Mutating a nanobody against a carp pyrin domain-containing protein

The target, a pyrin domain-containing protein from Cyprinus carpio, has the sequence: MAYVSEQHLAALDDLDTDKLKRFKWRLKNHYCLSSAALEKADAPDTVDLMMKRFGPEEAVKISVEILRKMNQNHVAEQLEDKHKQTGNRLMLKLSL

The starting binder, a nanobody of 112 residues, has the sequence: EVQLVESGGGLVQAGGSLRLSCVASGIISESNYLAWYRQPPGNERDWVATISLGIPQYADSVKGRFTVSRDNAKNTLYLQMNSLEPEDTATYYCWDDDRRIWGQGTLVTVSS

In silico complex, binder last:
């Protein structure tokens, strides 16, 4: 849903240009997301590319993993916690 | 030790339909995310659809044409593929998120 993509984008928006470049490097080299589009991607583009390749669940899990490897632990924790909360609220809403 | 086995792939003409099955050899939690991915020839594996607790999500390229579902009694995940296009040609893989395992894949070829 839109909330998952917005939470994911907020995490990548916290990265400056240099950190986003390092994030994209790990995407390319460790998760095989290699495309010309990624080289020019800003944060929203990167979220979209990850969603298309990995899907909503795996895209967030991969971002959390990369952020932790980059010592961006606070951003990673916030993303992980918000993702769990969004999943729980969606499940409760739809299972009524 | 749980294994996933896909089946139902084959050759089909554009506009046709296929139903893929993925049978798990063990019990799968209802809260688990089960997913379909596909790998076109010479390309990388891309996400197709995910289902958890009966709630499906789809890649934009397949919305309205593909339906993911599961039968918990049979430990089986399904992918109904309608209005197939040549661009849907790929090896289709089942993914179990809890166990982080892949199936062996089933080839779907869509001819024009």
């Amino acid at each position: 849903m839109a909330y998952v993509s917005e939470q994911h984008l907020a995490a990548l928006d916290d990265l400056d240009t240099d950190k986003l470049k390092r994030f994209k490097w790990r995407l390319k080299n460790h998760y095989c997301l290699s495309s010309a589009a990624l080289e020019k991607a800003d944060a929203p583009d990167t979220v979209d590319l990850m969603m298309k390749r990995f899907g909503p669940e795996e895209a967030v899990k991969i971002s959390v993993e990369i952020l932790r490897k980059m010592n961006q632990n606070h951003v990673a924790e916030q993303l992980e916690d918000k993702h769990k909360q969004t999943g729980n609220r969606l499940m409760l809403k739809l299972s009524l | 030790e749980v294994q996933l086995v896909e089946s139902g792939g084959g050759l089909v003409q554009a506009g046709g339909s296929l139903r893929l099955s993925c049978v798990a050899s063990g019990i799968i939690s209802e809260s688990n995310y089960l997913a379909w991915y596909r790998q076109p020839p010479g390309n990388e594996r891309d996400w197709v659809a995910t289902i958890s607790l009966g709630i499906p999500q789809y890649a934009d390229s397949v919305k309205g044409r593909f339906t993911v579902s599961r039968d918990n009694a049979k430990n089986t995940l399904y992918l109904q593929m309608n209005s197939l296009e040549p661009e849907d040609t790929a090896t289709y893989y089942c993914w179990d998120d809890d166990r982080r395992i892949w199936g062996q894949g089933t080839l779907v070829t869509v001819s024009s």

The site is a largely helical surface with charged and hydrophobic patches. The binder's framework meets target Arg53 to Pro56, while its CDR loops face Glu57, Glu58, Lys61, Met91 and Leu94. All structures and binding effects here are computed, not measured. Numbering is sequential along each chain, rather than by an antibody scheme. Each round mutates the best binder so far, called the reference.

The first round changes tyrosine 33 to aspartate, aspartate 97 to leucine and arginine 100 to glycine. Tyr33, in CDR1, rests on target Glu57; in CDR3, Asp97 and Arg100 form salt bridges with target Lys61 and Glu58, respectively, each also lying near a like charge. Applied to the reference, these mutations strongly disfavor predicted binding. No reliable pose emerges, perhaps because the bridges are removed while an acid is introduced near Glu57.

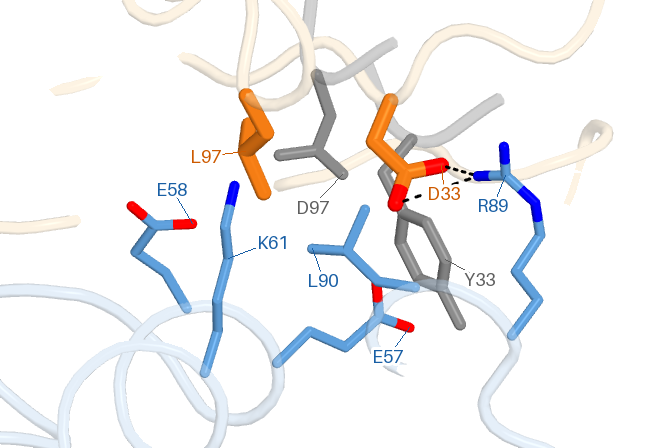
Aspartate 97 to leucine and tyrosine 33 to aspartate near target Glu57, Glu58 and Lys61, with old side chains gray, new ones orange and target residues blue. Here and below, any dashes link polar atoms that lie close in one sampled model; only those that persist from model to model count as bonds in the text.

Round two changes leucine 53 to methionine, isoleucine 55 to phenylalanine and aspartate 97 to asparagine. Both CDR2 residues, 53 and 55, contact target Met91, and Ile55 also reaches Leu94. Predicted binding resembles that of the reference, which stays. Met53 keeps target Met91, Phe55 lies against Leu90 and Leu94, and Asn97 hydrogen-bonds to Lys61, suggesting a roughly even exchange.

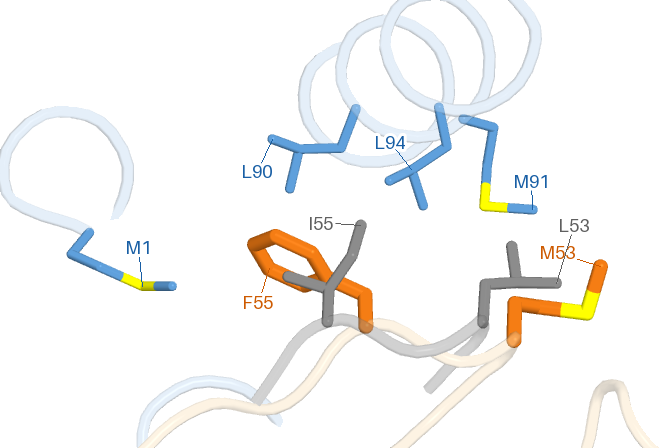
Isoleucine 55 to phenylalanine and leucine 53 to methionine, with target Leu90, Met91 and Leu94.

Round three changes tyrosine 33 to leucine, isoleucine 55 to arginine and aspartate 97 to glutamate, altering contacts with target Glu57, the hydrophobic patch and Lys61. Modelled affinity worsens sharply. The binder has no dependable placement; a charge facing the hydrophobic patch is one possible cause.

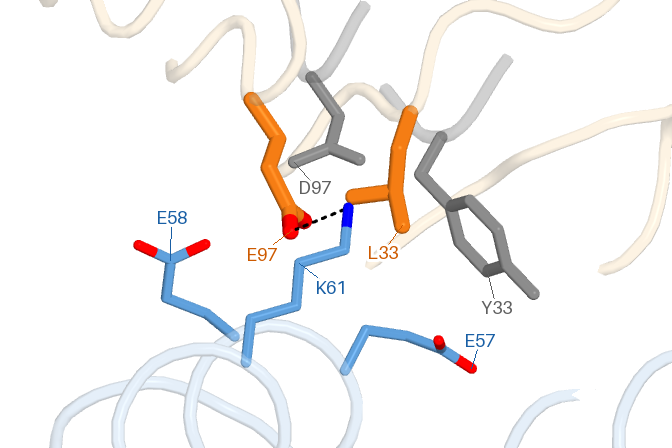
Aspartate 97 to glutamate and tyrosine 33 to leucine, with target Glu57, Glu58 and Lys61.

Round four combines tyrosine 33 to leucine, leucine 53 to isoleucine and glutamine 57 to asparagine. The first two contact target Glu57 and Met91, while Gln57, in CDR2, grazes target Met1 and Pro56. The change seems to hurt predicted binding badly. The pose is again uncertain. Leu33 recurs from round three but is never tested alone.

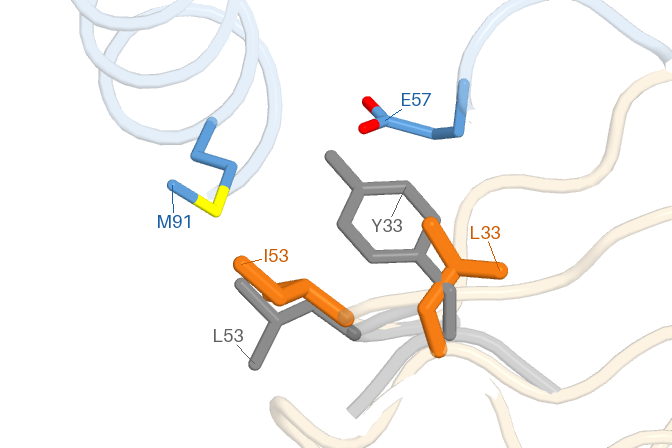
Tyrosine 33 to leucine and leucine 53 to isoleucine, overlaid on the earlier design's pose, with target Glu57 and Met91.

Round five changes leucine 53 to phenylalanine and isoleucine 55 to tryptophan, both at the hydrophobic patch, and arginine 100, partner of target Glu58, to lysine. Together they strongly disfavor computed binding. No trustworthy pose results; paired rings may crowd the patch, or lysine may replace arginine poorly.

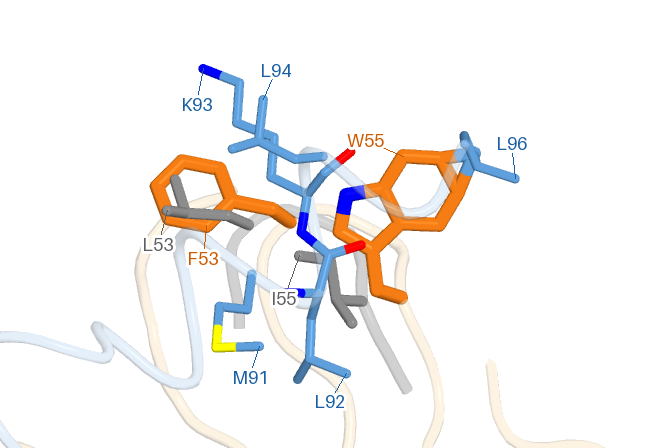
Isoleucine 55 to tryptophan and leucine 53 to phenylalanine, with target Met91 and Leu94.

Round six changes leucine 53 to asparagine, aspartate 97 to isoleucine and aspartate 98 to glutamate. Leu53 contacts target Met91, Asp97 bridges to Lys61, and Asp98 has no stable partner. Predicted binding surpasses that of the reference, and this variant replaces it. In a shifted pose, Ile97 lies against target Glu57 and hydrogen-bonds through its backbone to Lys61, while Asn53 and Glu98 make only glancing contacts. Binder Ile55 loses Leu94, but Gln57 gains Pro56, Trp95 gains Glu58, and Arg100 bridges to Glu65. Removing an acid beside target Glu58 plausibly helps, although its removal in round two brings no net gain.

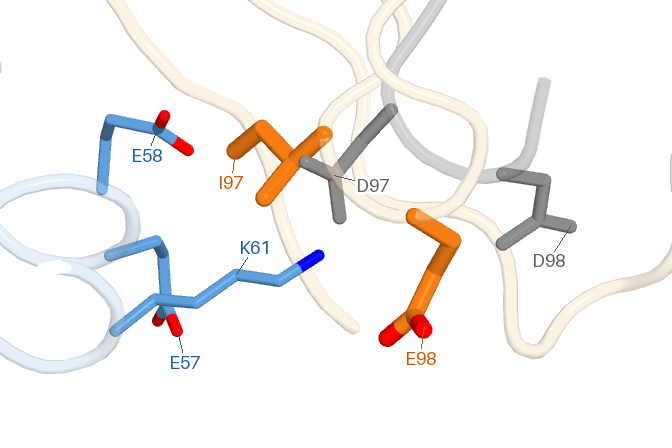
Aspartate 97 to isoleucine and aspartate 98 to glutamate, with target Glu57, Glu58 and Lys61.

Round seven changes threonine 50 to tryptophan, serine 52 to asparagine and isoleucine 55 to threonine in CDR2. Thr50 and Ser52 brush target Glu57, Thr50 also brushes Pro56, and Ile55 now lacks a steady partner. Predicted affinity declines. Trp50 meets Glu57, but the pose moves and binder Gln57 loses Pro56, possibly displaced by the added bulk.

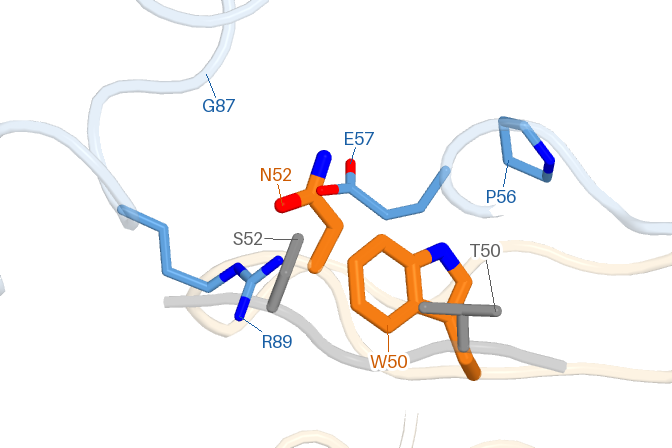
Threonine 50 to tryptophan and serine 52 to asparagine, with target Pro56 and Glu57.

Round eight changes tyrosine 33 to histidine and serine 52 to threonine, both skimming target Glu57, and asparagine 53, skimming Gly87 and Leu90, to tyrosine. The change seems to do nothing for predicted binding and is not kept. His33 and Thr52 remain peripheral, and Tyr53 reaches target Met91 without evident benefit.

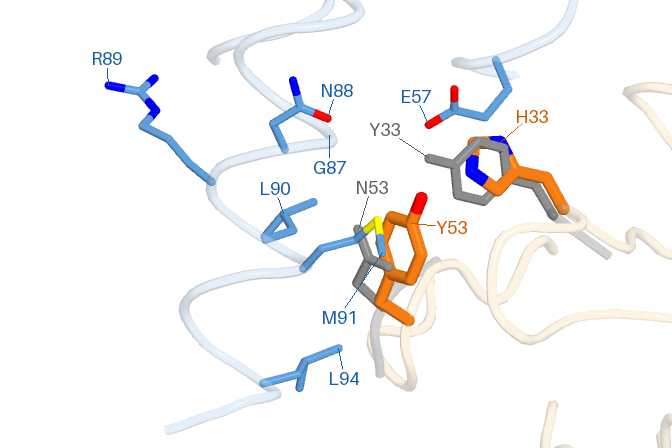
Asparagine 53 to tyrosine and tyrosine 33 to histidine, with target Glu57, Leu90 and Met91.

Round nine changes only tryptophan 95, a CDR3 residue lying against target Glu58, to phenylalanine. This mutation favors predicted binding and enters the reference. Phe95 keeps the same partner, so the contact itself does not explain the gain; the smaller ring may simply fit better.

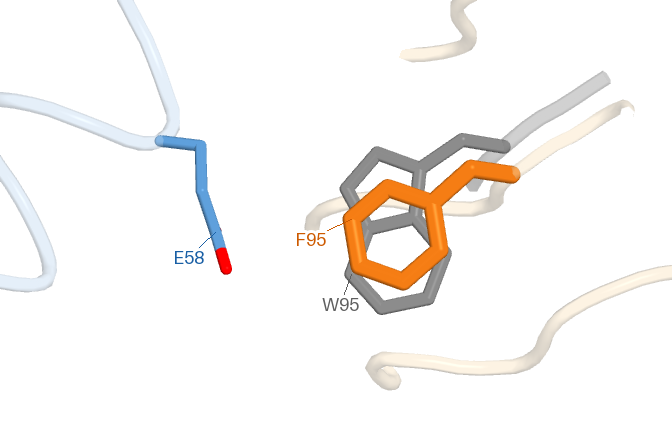
Tryptophan 95 to phenylalanine, with target Glu58.

Round ten changes serine 52 to glycine, asparagine 53 to leucine and phenylalanine 95 to proline. In the current reference these contact target Glu57, Met91 and Glu58, respectively. Modelled binding trails the reference by a wide margin. Leu53 retains Met91, but Gly52 and Pro95 lose their partners, the pose shifts, binder Ile97 trades Glu57 and Lys61 for Glu58, and Arg100 loses its Glu58 bridge. Proline may distort the base of CDR3.

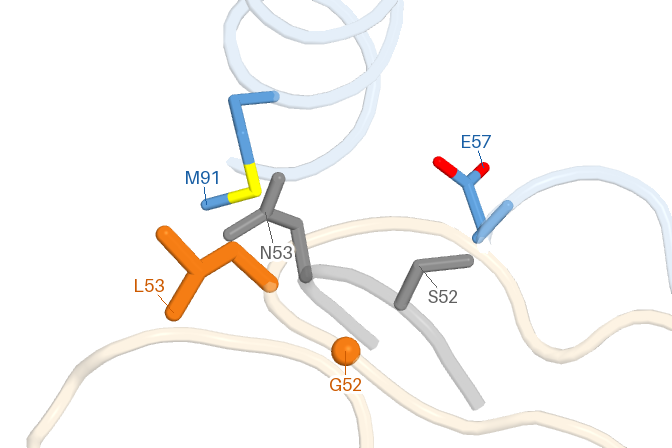
Asparagine 53 to leucine and serine 52 to glycine, with target Glu57 and Met91.

Round eleven changes isoleucine 97, which contacts target Glu57 and Lys61, to arginine. Predicted affinity falls steeply. Arg97 bridges to target Glu58 but sits close to the positive Lys61, and binder Gln57 loses Pro56. Repulsion and extra length probably outweigh the new bridge.

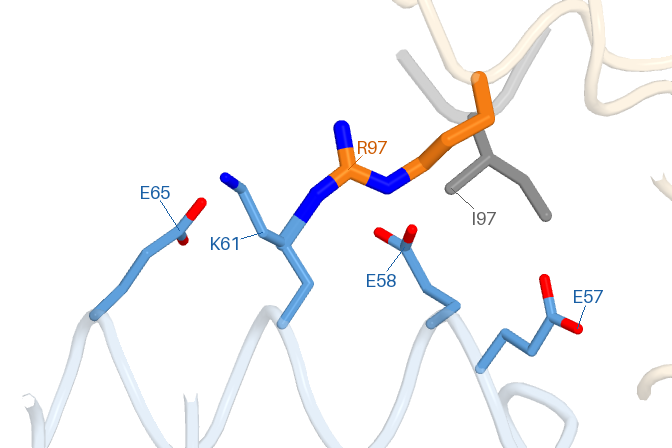
Isoleucine 97 to arginine, with target Glu57, Glu58 and Lys61.

Round twelve changes tyrosine 33 to valine, serine 52 to lysine and isoleucine 97 to valine, all touching target Glu57. The change seems to help predicted binding and yields a new reference. All three still contact Glu57, and Lys52 adds a salt bridge to it, though position 97 loses its hydrogen bond to target Lys61. Charge pairing is a plausible reason, but no mutation is isolated.

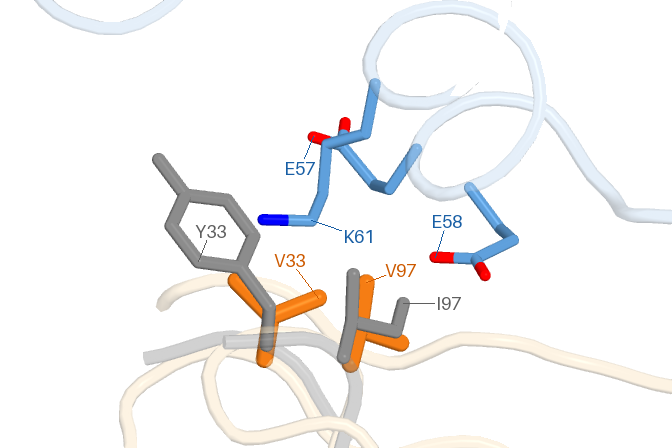
Isoleucine 97 to valine and tyrosine 33 to valine, with target Glu57, Glu58 and Lys61.

Round thirteen changes valine 97, resting on target Glu57, to tryptophan. This strongly disfavors computed binding. Trp97 lies on Glu58 instead, and binder Lys52, Phe95 and Arg100 lose packing against the target glutamates, suggesting that the large ring wedges the surfaces apart.

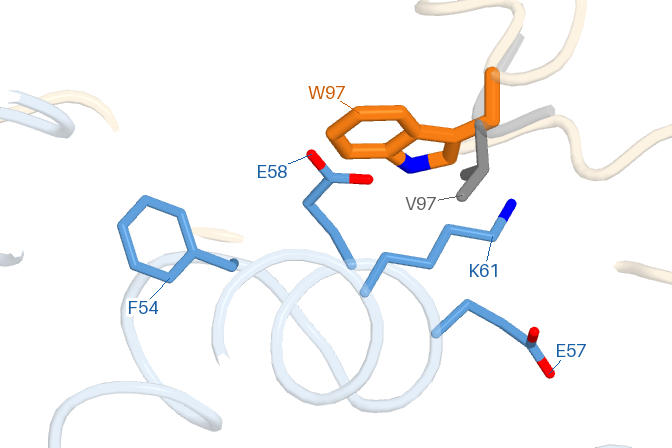
Valine 97 to tryptophan, with target Glu57, Glu58 and Lys61.

Round fourteen changes arginine 100, which bridges to target Glu58 and Glu65, to histidine. Predicted binding trails that of the reference. His100 only grazes Glu58, probably being too short and too weakly charged to pair with these acids.

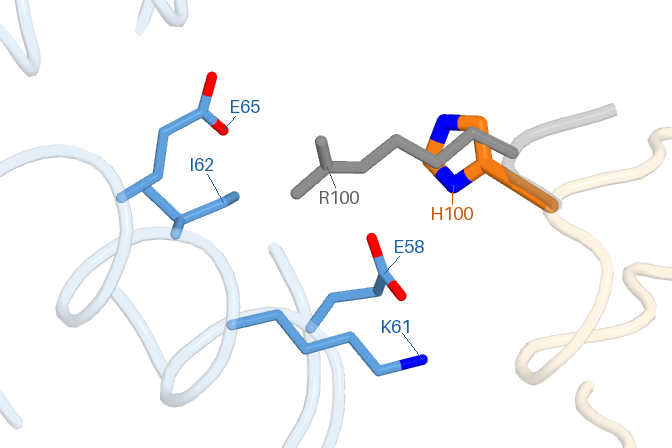
Arginine 100 to histidine, with target Glu58 and Glu65.

Round fifteen changes glutamine 57 to methionine, phenylalanine 95 to histidine and arginine 100 to tyrosine. Gln57 contacts target Met1 and Pro56, Phe95 contacts Glu58, and Arg100 holds Glu58 and Glu65. Modelled affinity worsens greatly. Met57 keeps its partners, His95 hydrogen-bonds to target Glu58, Tyr100 lies against Lys61, and Val97 moves from Glu57 to Glu58. The lost arginine bridges likely contribute.

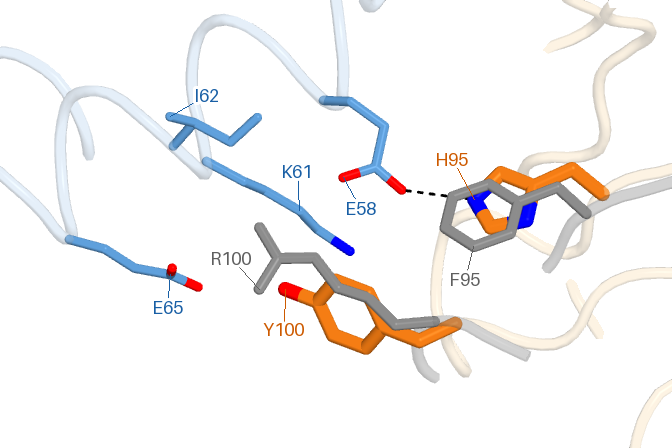
Arginine 100 to tyrosine and phenylalanine 95 to histidine, with target Glu58, Lys61 and Glu65.

Round sixteen changes asparagine 53 to leucine, isoleucine 55 to valine and arginine 100 to asparagine. Asn53 contacts target Met91, Ile55 now contacts Met1 and Leu94, and Arg100 pairs with the glutamates. The change seems to hurt predicted binding. Leu53 adds target Leu90 and Val55 switches to it, but Asn100 finds no lasting partner, again suggesting that the charge matters.

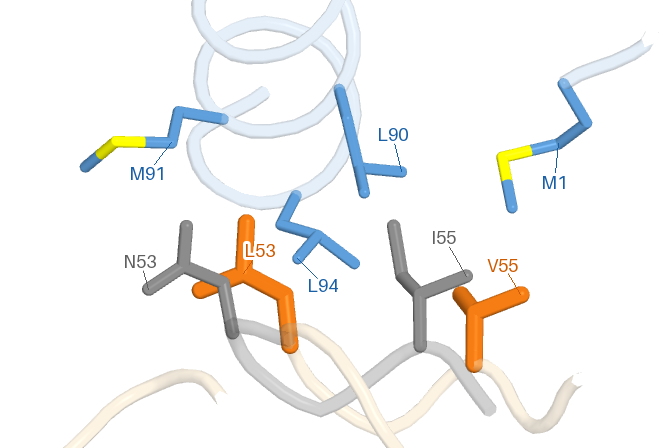
Isoleucine 55 to valine and asparagine 53 to leucine, with target Met1, Leu90, Met91 and Leu94.

The best design is that of round twelve, carrying Val33, Lys52, Asn53, Phe95, Val97 and Glu98. Its interface is modelled with confidence, and it is predicted to bind far better than the start. Its sequence is: EVQLVESGGGLVQAGGSLRLSCVASGIISESNVLAWYRQPPGNERDWVATIKNGIPQYADSVKGRFTVSRDNAKNTLYLQMNSLEPEDTATYYCFDVERRIWGQGTLVTVSS

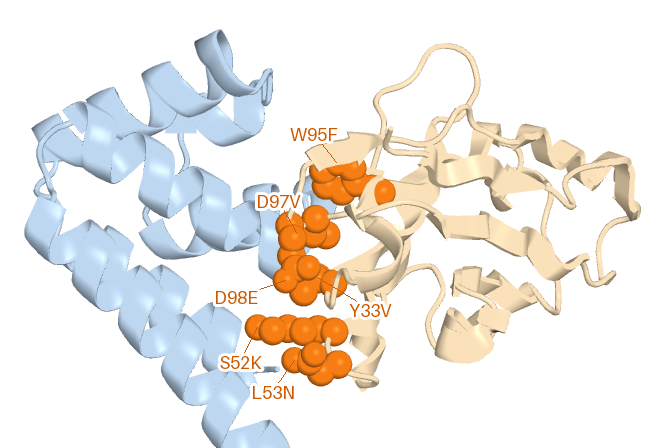
The final complex, with the target pale blue, the binder pale orange and side chains differing from the start as orange spheres.

Against this target, the predictions favor positive side chains that reach its glutamates: Arg100 for Glu58 and Glu65 and, less certainly, Lys52 for Glu57. They favor phenylalanine over tryptophan at 95 and a compact, branched hydrophobic residue at 97, with Val33 also beside target Glu57. Binder Asn53, Ile55 and Gln57 cover target Met91, Leu94, Met1 and Pro56, and no variant with more hydrophobic residues at these positions comes out ahead. The framework residues Tyr37, Glu44, Asp46 and Trp47 hold target Arg53 to Pro56 through packing, hydrogen bonds and a salt bridge, although they are never varied. The clearest things to avoid are arginine or tryptophan at 97 and the loss of arginine at 100.